# Side-chain replacements in a minibinder against a fungal SCP domain

The target is an SCP domain-containing protein from the leotiomyceta fungi. Its site is an exposed strand edge flanked by loops and helices, and the binder is a 94-residue miniprotein.

Target sequence: MSDLNPHQASALQMHNDARRAISAQTGHSRPDLAWDRGLEASAQRWADHLAQIEGFDHSGTPDVGENLYVIFPANIATVMAATQGWLDEAQYYHGQPVDGDFAQYGHYTQIIWPATTLVGIGAANTANGDRRIYVAQYSAAGNVAGASAY

Starting binder: MKYIPVGPVIIFPDIDFKNMDELVEALADYLEELAKKRGRPFDKEEMKKKLKRGLKFVKKYLKKKGKYKDDKSIPIKIDEDGAIWFIKDTNLYR

Modelled complex:
Amino acid sequence: MSDLNPHQASALQMHNDARRAISAQTGHSRPDLAWDRGLEASAQRWADHLAQIEGFDHSGTPDVGENLYVIFPANIATVMAATQGWLDEAQYYHGQPVDGDFAQYGHYTQIIWPATTLVGIGAANTANGDRRIYVAQYSAAGNVAGASAY
Amino acid sequence: MKYIPVGPVIIFPDIDFKNMDELVEALADYLEELAKKRGRPFDKEEMKKKLKRGLKFVKKYLKKKGKYKDDKSIPIKIDEDGAIWFIKDTNLYR
Repeated sequence: MSDLNPHQASALQMHNDARRAISAQTGHSRPDLAWDRGLEASAQRWADHLAQIEGFDHSGTPDVGENLYVIFPANIATVMAATQGWLDEAQYYHGQPVDGDFAQYGHYTQIIWPATTLVGIGAANTANGDRRIYVAQYSAAGNVAGASAY
Repeated sequence: MKYIPVGPVIIFPDIDFKNMDELVEALADYLEELAKKRGRPFDKEEMKKKLKRGLKFVKKYLKKKGKYKDDKSIPIKIDEDGAIWFIKDTNLYR
């Protein structure tokens, strides 16, 4: 267990609360995620890059699931708000196989993905200070086409 | 609009706008009202500049992804604290 700051600890707990809830609902147990400093560093590097170029694209990191969020205004953004924004997609997911229309629910399905065991989150403000970019990376990657996250 | 209890509370009121300037004005008015209720200082003109830049960014992103239909389809949510979530994305693993 590494020392997480309060915001990292809260985001991790939000992930794991959702995972425990869906484990109970579906009867399919899945482990709590552990915070991974390697994924955090990778996610942080990508967040810094996106902030610098004012871009919003996936990193293409091999074998990693990835959730992105831009929050405006930056001064009131928190990683907990980003995590909740991803979790809100639970309302659109009912156990169907993940497919090409996954954008509506895919942040949630990545968070609850049974085989995923690790998460790391990085964040950066754009140079003009307007908005904050969050990058979450997950291993093993979730959202495997054709599989269910339940 | 009454609160629908799934995910973040969407408190973005029904806004009728003809162009991005009207949308920016309406968003800034809403954020100003929220800041007043919270006792926070608020610079409306600075916020409008930030909103224009943010919406321009989101529109450019949606066009790049082939997901832009019109300005009314830009995904904007406002939570109770005034955070606006412009865009999010996740990947599909094959």

All structures and binding outcomes here come from computational prediction, not measurement.

Initially, the binder's second strand pairs with the target's strand at Leu68, Val70 and Phe72. Its second helix covers target Phe56 and Phe72, and its tail reaches target Phe102 and His107. Each candidate is built on and compared with the template, meaning the best design so far. Replaced residues are always the binder's.

## Candidate 1

In p.Val6Leu/p.Gly82Tyr, loop residue Val6 has no lasting target contact, while Gly82, in the second strand, grazes target Phe72, Pro73 and Ile76. The pair is predicted to be highly unfavorable for binding.

No reliable complex emerges. A tyrosine ring may crowd a spot that suits glycine, although the two replacements cannot be separated.

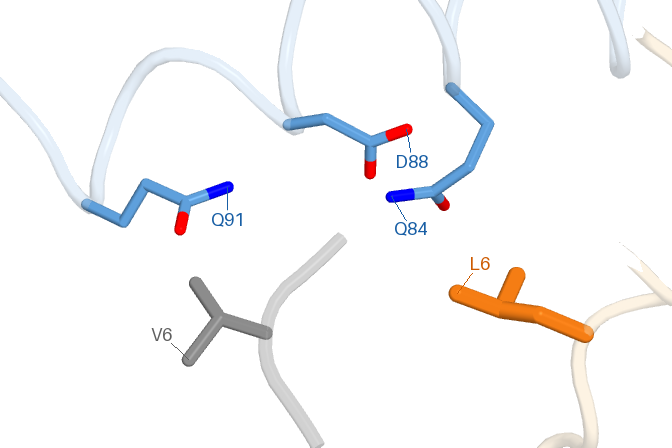
The p.Val6Leu variant is laid onto the template's pose near target Gln84, Asp88 and Gln91, with the old side chain gray, the new one orange and target residues blue. In every panel, a dashed line is a polar contact in that particular model; the description keeps to bonds found in a majority of the models.

## Candidate 2

Next is p.Asp89Leu/p.Asn91Lys/p.Leu92Glu, all in the tail. Asp89 and Asn91 pair through their backbones with target Leu68 and Glu66, respectively, and Leu92 rests on target Phe102, Asn143 and Ala145. With these replacements, predicted binding appears greatly diminished.

The binder's placement becomes uncertain. Changing three closely engaged residues may disrupt the tail's hydrogen bonding and packing together.

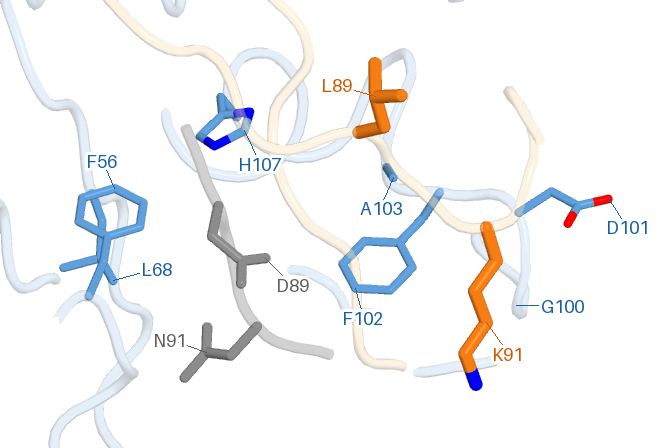
Replacements p.Asp89Leu and p.Asn91Lys are overlaid on the template's pose near target Leu68, Phe102 and His107.

## Candidate 3

In p.Pro8Ser/p.Lys65Ala/p.Phe86Tyr, Pro8 lies off the interface, helix residue Lys65 brushes target Asp57, and strand residue Phe86 leans on target Phe72. Set against the template, this variant is a weaker predicted binder.

It has no dependable pose. An added hydroxyl may fit poorly on a nonpolar surface, but losing the proline or lysine could also matter.

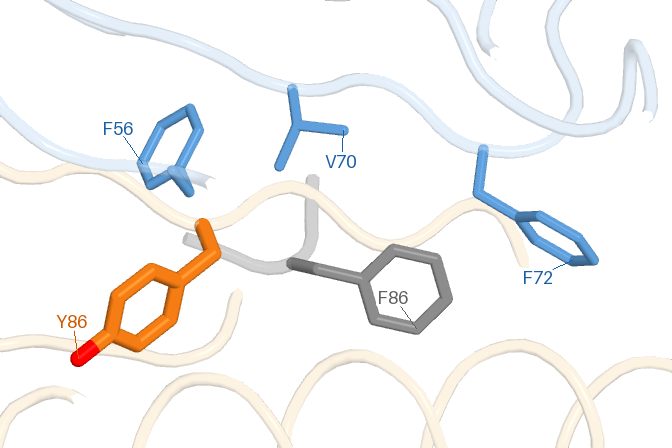
Replacement p.Phe86Tyr is shown with target Phe56, Val70 and Phe72.

## Candidate 4

In p.Ser73Pro/p.Trp85Met/p.Leu92Phe, loop residue Ser73 makes no steady contact, strand residue Trp85 covers target Tyr69 and Ile71, and Leu92 meets target Phe102, Asn143 and Ala145. The variant is predicted to be strongly affinity-enhancing and becomes the template.

Met85 keeps both partners and adds target Ala81. Phe92 gains target Val98 and Asp99 while giving up Asn143, and Pro73 stays off the interface. Binder Lys77 also forms a salt bridge with target Asp88, and binder Phe86 reaches target Val70 and Arg131. Flexible methionine and a broad aromatic ring plausibly improve the fit, though no replacement earns individual credit.

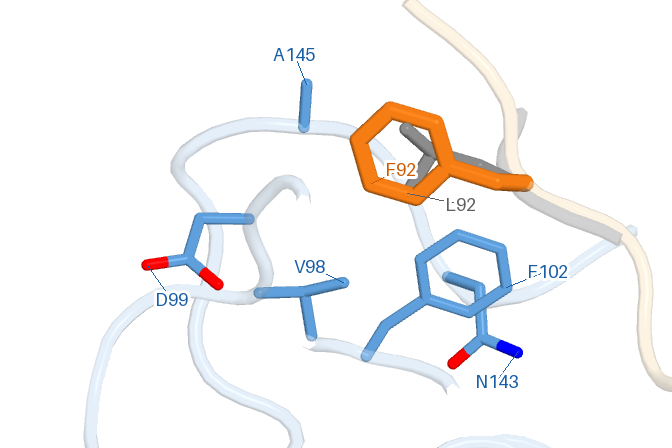
Replacement p.Leu92Phe is shown with target Val98, Asp99, Phe102, Asn143 and Ala145.

## Candidate 5

Here p.Leu31Gln/p.Ile84Val/p.Asn91Glu is examined. Leu31, in the first helix, has no steady contact, Ile84 pairs with and packs against target Phe72, and Asn91 hydrogen-bonds to target Val64, Glu66 and Asn143. Predicted binding is enhanced, and this becomes the template.

Gln31 skims target Pro73 and Ile76, Val84 preserves the Phe72 contacts, and Glu91 retains only target His58. Binder Leu55 and Val58 take over from Met47 and Lys50 on target Phe72. Since the tail loses hydrogen bonds, the gain may come from reseating the helix and strand.

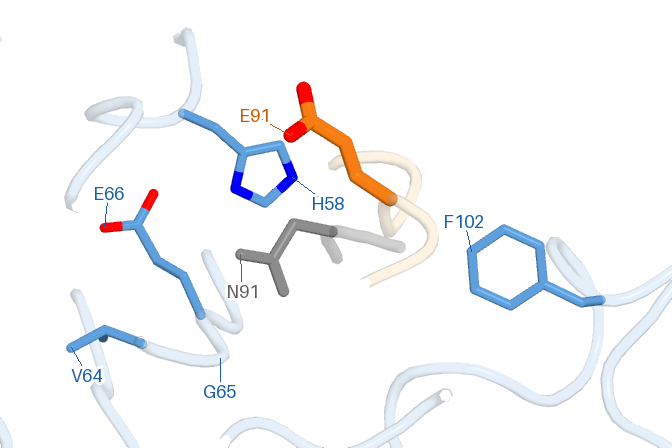
Replacement p.Asn91Glu is shown with target His58, Val64, Gly65 and Glu66.

## Candidate 6

In p.Gln31Glu/p.Val84Glu/p.Thr90Ile, Gln31 skims target Pro73 and Ile76, Val84 pairs with target Phe72, and tail residue Thr90 sits against target Phe102, Gly106 and His107. The set is predicted to be very unfavorable for binding.

Ile90 keeps its packing and adds backbone hydrogen bonds, while Glu31 only grazes target Ile76. Glu84 moves onto target Ile71 and Ile76, leaving binder Met85 to pair with Phe72, and the salt bridges to target Asp57 and Asp88 disappear. Carboxylates beside nonpolar residues probably push the strand out of register.

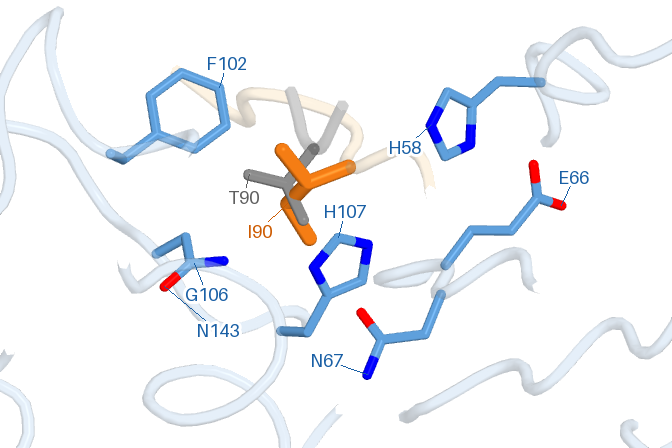
Replacement p.Thr90Ile is shown with target His58, Phe102, Gly106 and His107.

## Candidate 7

For p.Lys65Gly/p.Ala83Leu/p.Phe92Leu, the template has Lys65 in a salt bridge with target Asp57, strand residue Ala83 against target Ile76, and Phe92 on target Val98, Asp99 and Phe102. In their presence, modelled binding appears sharply diminished.

No trustworthy pose results. Glycine removes a charge and tends to loosen helices, while leucine may be too large at 83 and cover less surface at 92.

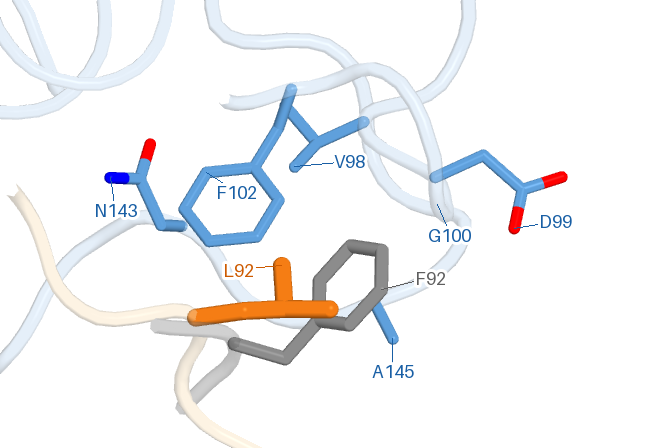
Replacement p.Phe92Leu is shown with target Val98, Asp99 and Phe102.

## Candidate 8

The pair p.Gln31Phe/p.Lys77Gln alters Gln31, lightly touching target Pro73 and Ile76, and Lys77, whose salt bridge links the first strand to target Asp88. Relative to the template, it is a much weaker predicted binder.

The complex is poorly defined. Phenylalanine may crowd the interface rim, and glutamine cannot form the salt bridge, but their shares of the loss are unresolved.

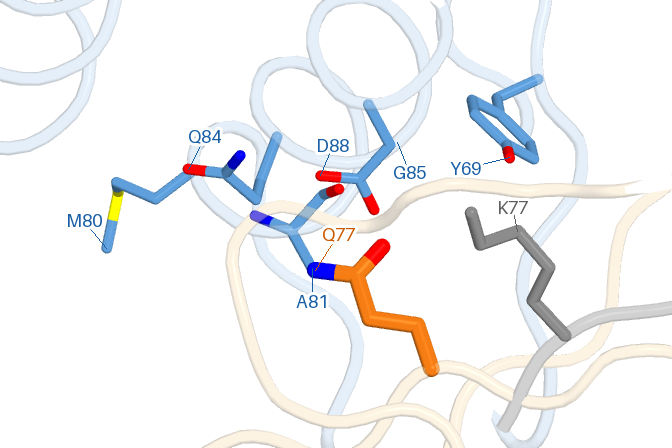
Replacement p.Lys77Gln is superimposed on the template's pose near target Tyr69, Gln84 and Asp88.

## Candidate 9

In p.Leu51Lys/p.Ile87Val, helix residue Leu51 just reaches target Phe72 and Pro73, and strand residue Ile87 nestles against target Tyr69, Trp86 and His107. The prediction marks this variant as severely affinity-lowering.

No convincing arrangement is found. Lysine brings charge to a nonpolar patch, and the shorter valine may underfill an aromatic pocket.

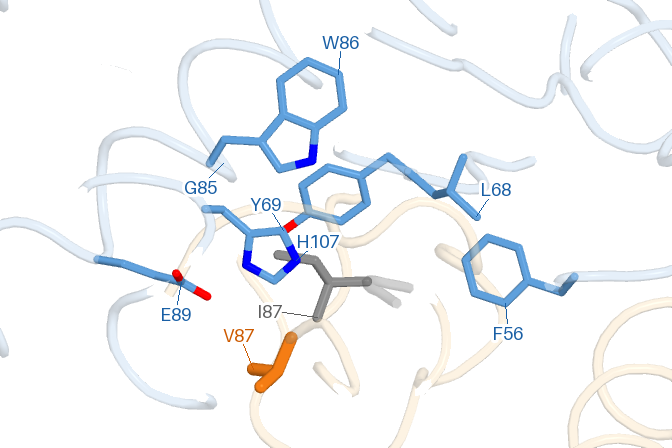
Replacement p.Ile87Val is laid onto the template's pose among target Tyr69, Trp86 and His107.

## Candidate 10

Here the replacements are p.Gln31Leu/p.Lys50Val/p.Glu91Ile. Gln31 skims target Pro73 and Ile76, helix residue Lys50 grazes target Phe72 and Asp130, and Glu91 touches target His58. Predicted binding is greatly diminished by them.

Leu31 loses contact, Val50 meets target Asp130, and Ile91 hydrogen-bonds to target Glu66 and Asn143. Binder Ile87 pairs with target Val70, as at the start, while binder Leu55 and Val58 leave target Phe72. The design seems to slip toward its original seating, which extra tail hydrogen bonds do not offset.

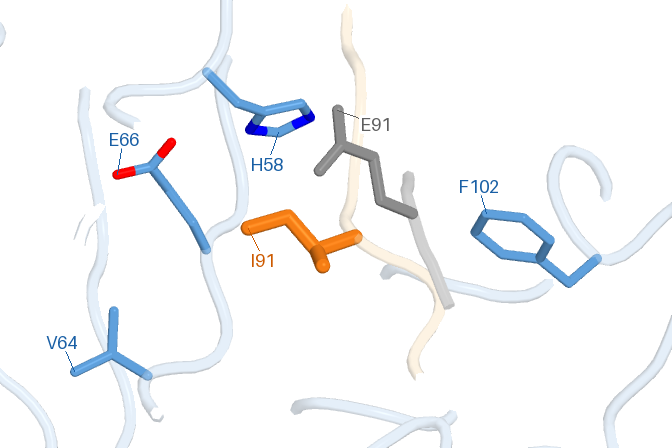
Replacement p.Glu91Ile is shown with target His58, Val64, Glu66 and Phe102.

## Candidate 11

In p.Arg53Ser/p.Phe57Ile/p.Asp89Leu, helix residues Arg53 and Phe57 supply a salt bridge to target Asp130 and packing on target Phe56 and Arg131, respectively. The Asp89 backbone bonds to target His58. The combination is computed to be highly unfavorable for binding.

The pose is unreliable, perhaps because the helix loses both a charge pair and an aromatic contact. Leu89 also features in an earlier loss, again alongside other changes.

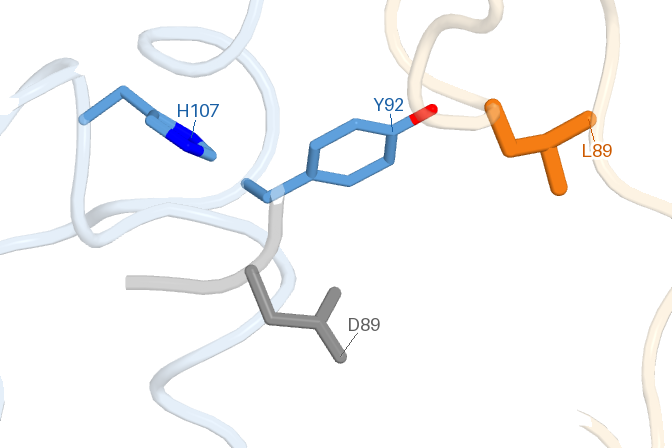
Replacement p.Asp89Leu is overlaid on the template's pose near target Tyr92 and His107.

## Candidate 12

In p.Lys50Leu/p.Met85Trp/p.Glu91Asn, Lys50 brushes target Phe72 and Asp130, Met85 lies on target Tyr69, Ile71 and Ala81, and Glu91 meets target His58. With these replacements, predicted binding appears heavily diminished.

No clear binding mode remains. Trp85 and Asn91 are both starting residues, so they may suit the original seating better than the current one, though Leu50 could contribute.

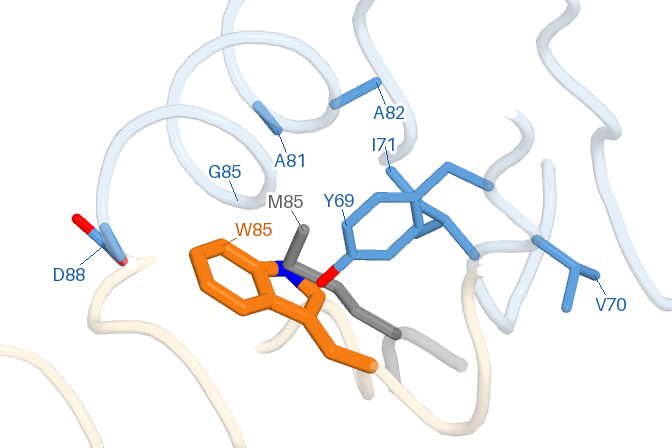
Replacement p.Met85Trp is shown with target Tyr69, Ile71 and Ala81.

## Candidate 13

The tail set p.Asp89His/p.Glu91Tyr/p.Phe92Glu changes Asp89 and Glu91, both contacting target His58, and Phe92, on target Val98, Asp99 and Phe102. This variant is predicted to bind about as well as the template, which stays.

His89 hydrogen-bonds to target Glu89 and the Ala103 backbone, while Tyr91 and Glu92 make no lasting contact. The histidine may compensate, or the tail's end may matter little in this seating. Either way, Phe92 looks dispensable here.

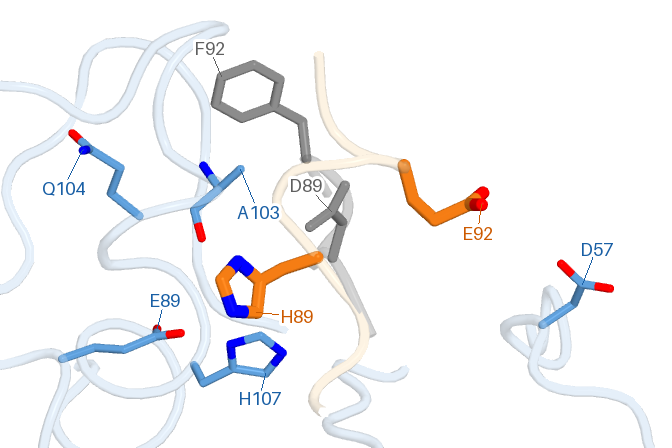
Replacements p.Asp89His and p.Phe92Glu are shown near target Glu89, Ala103 and His107, with the old binder laid onto the new pose.

## Candidate 14

In p.Val58Ile/p.Lys77Ser, helix residue Val58 presses on target Phe72, and Lys77 pairs with target Asp88. The variant is predicted to be roughly affinity-preserving, and the template is unchanged.

Ile58 stays on target Phe72, joined by binder Leu51, while Ser77 merely grazes target Tyr69. The salt bridge is apparently optional, or offset by this packing, which casts more suspicion on Phe31 in candidate 8.

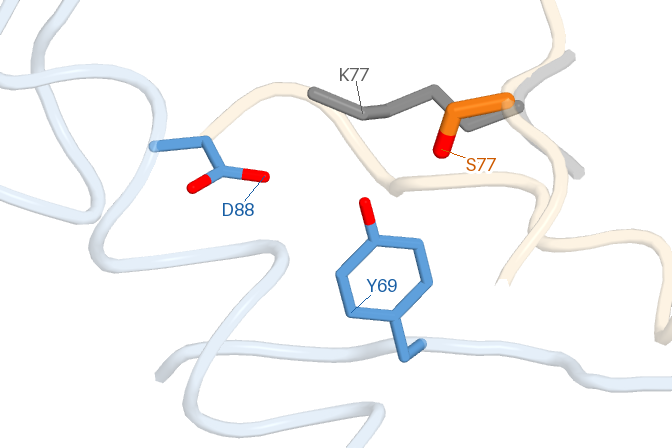
Replacement p.Lys77Ser is shown with target Tyr69 and Asp88.

## Candidate 15

Here p.Arg38Lys/p.Lys56Glu is examined. Arg38 sits in the first helix and Lys56 in the second, neither in steady contact with the target. Predicted binding is enhanced, making this the template.

Neither new residue engages the target, and binder Tyr93 loses a backbone hydrogen bond to target Asn143. The contacts do not explain the gain; altered charge balance within the binder is one possibility.

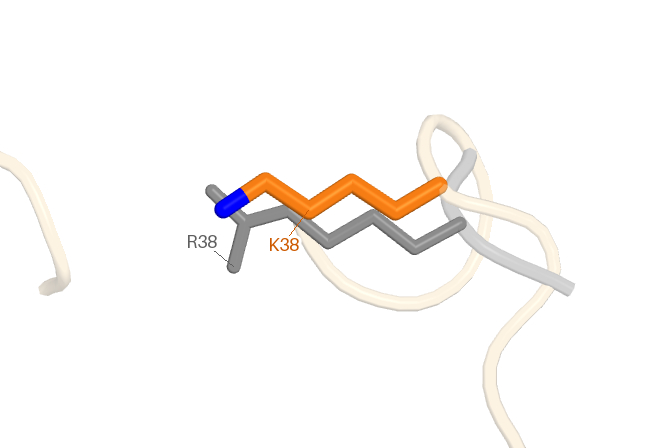
Replacement p.Arg38Lys is shown, with no target residue close enough to draw.

## Candidate 16

In p.Ile15Arg/p.Lys50Leu/p.Tyr68Phe, loop residues Ile15 and Tyr68 lack steady contacts, and Lys50 lightly touches target Phe72, Pro73 and Asp130. The set is predicted to be unfavorable for binding.

Arg15 and Phe68 stay off the interface, Leu50 packs against target Pro73 and Asp130, and binder Tyr93 gains backbone bonds to target Asn143 and Ala145. Leucine may be a poorer neighbor than lysine for the acidic Asp130, or the loop changes may disturb the fold.

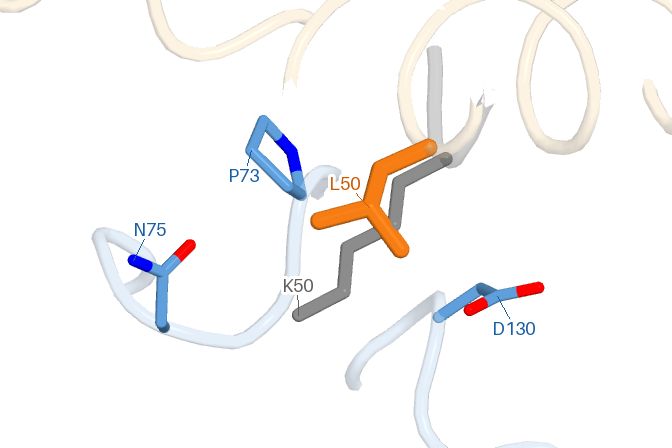
Replacement p.Lys50Leu is shown with target Pro73, Asn75 and Asp130.

## What the target wants

The best design is candidate 15, which also carries the replacements from candidates 4 and 5. Its modelled interface is confident, and its predicted binding is far better than the starting binder's.

Final binder: MKYIPVGPVIIFPDIDFKNMDELVEALADYQEELAKKKGRPFDKEEMKKKLKRGLEFVKKYLKKKGKYKDDKPIPIKIDEDGAVMFIKDTEFYR

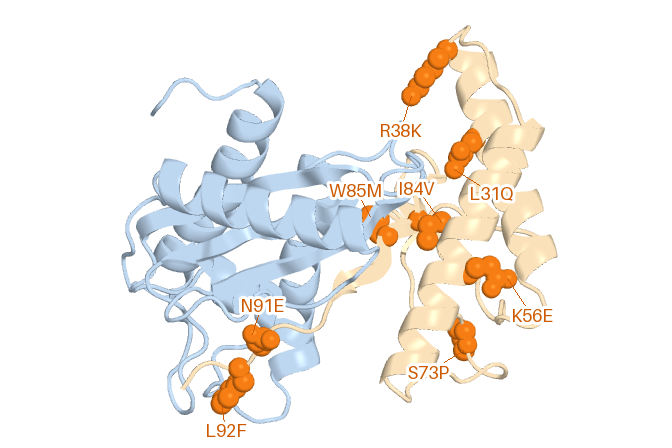
The final complex shows the target in pale blue, the binder in pale orange, and side chains that differ from the start as orange spheres.

The predictions favor a strand whose Val84, Phe86 and Lys88 pair through their backbones with target Phe72, Val70 and Leu68, respectively. Along it, they favor small residues at 82 and 83, flexible Met85 on target Tyr69, Ile71 and Ala81, and Ile87 against target Tyr69, Trp86 and His107.

On the second helix, the preferred pattern is aliphatic side chains at 55 and 58 over target Phe72, with aromatic Phe57 and Tyr61 on target Phe56. Binder Arg53 supplies positive charge for target Asp130, as Lys65 and Lys88 do for target Asp57. Binder Lys77 and the tail at 89, 91 and 92 allow some variation.

Because replacements always come in groups, the warnings are tentative. The predictions disfavor charge at binder 51 or 84, bulk at 82 or 83, aliphatic residues at 50 or 89, and losing Lys65 or the polar Gln31. They also give no reason to pursue extra tail hydrogen bonds at the expense of packing around target Phe72.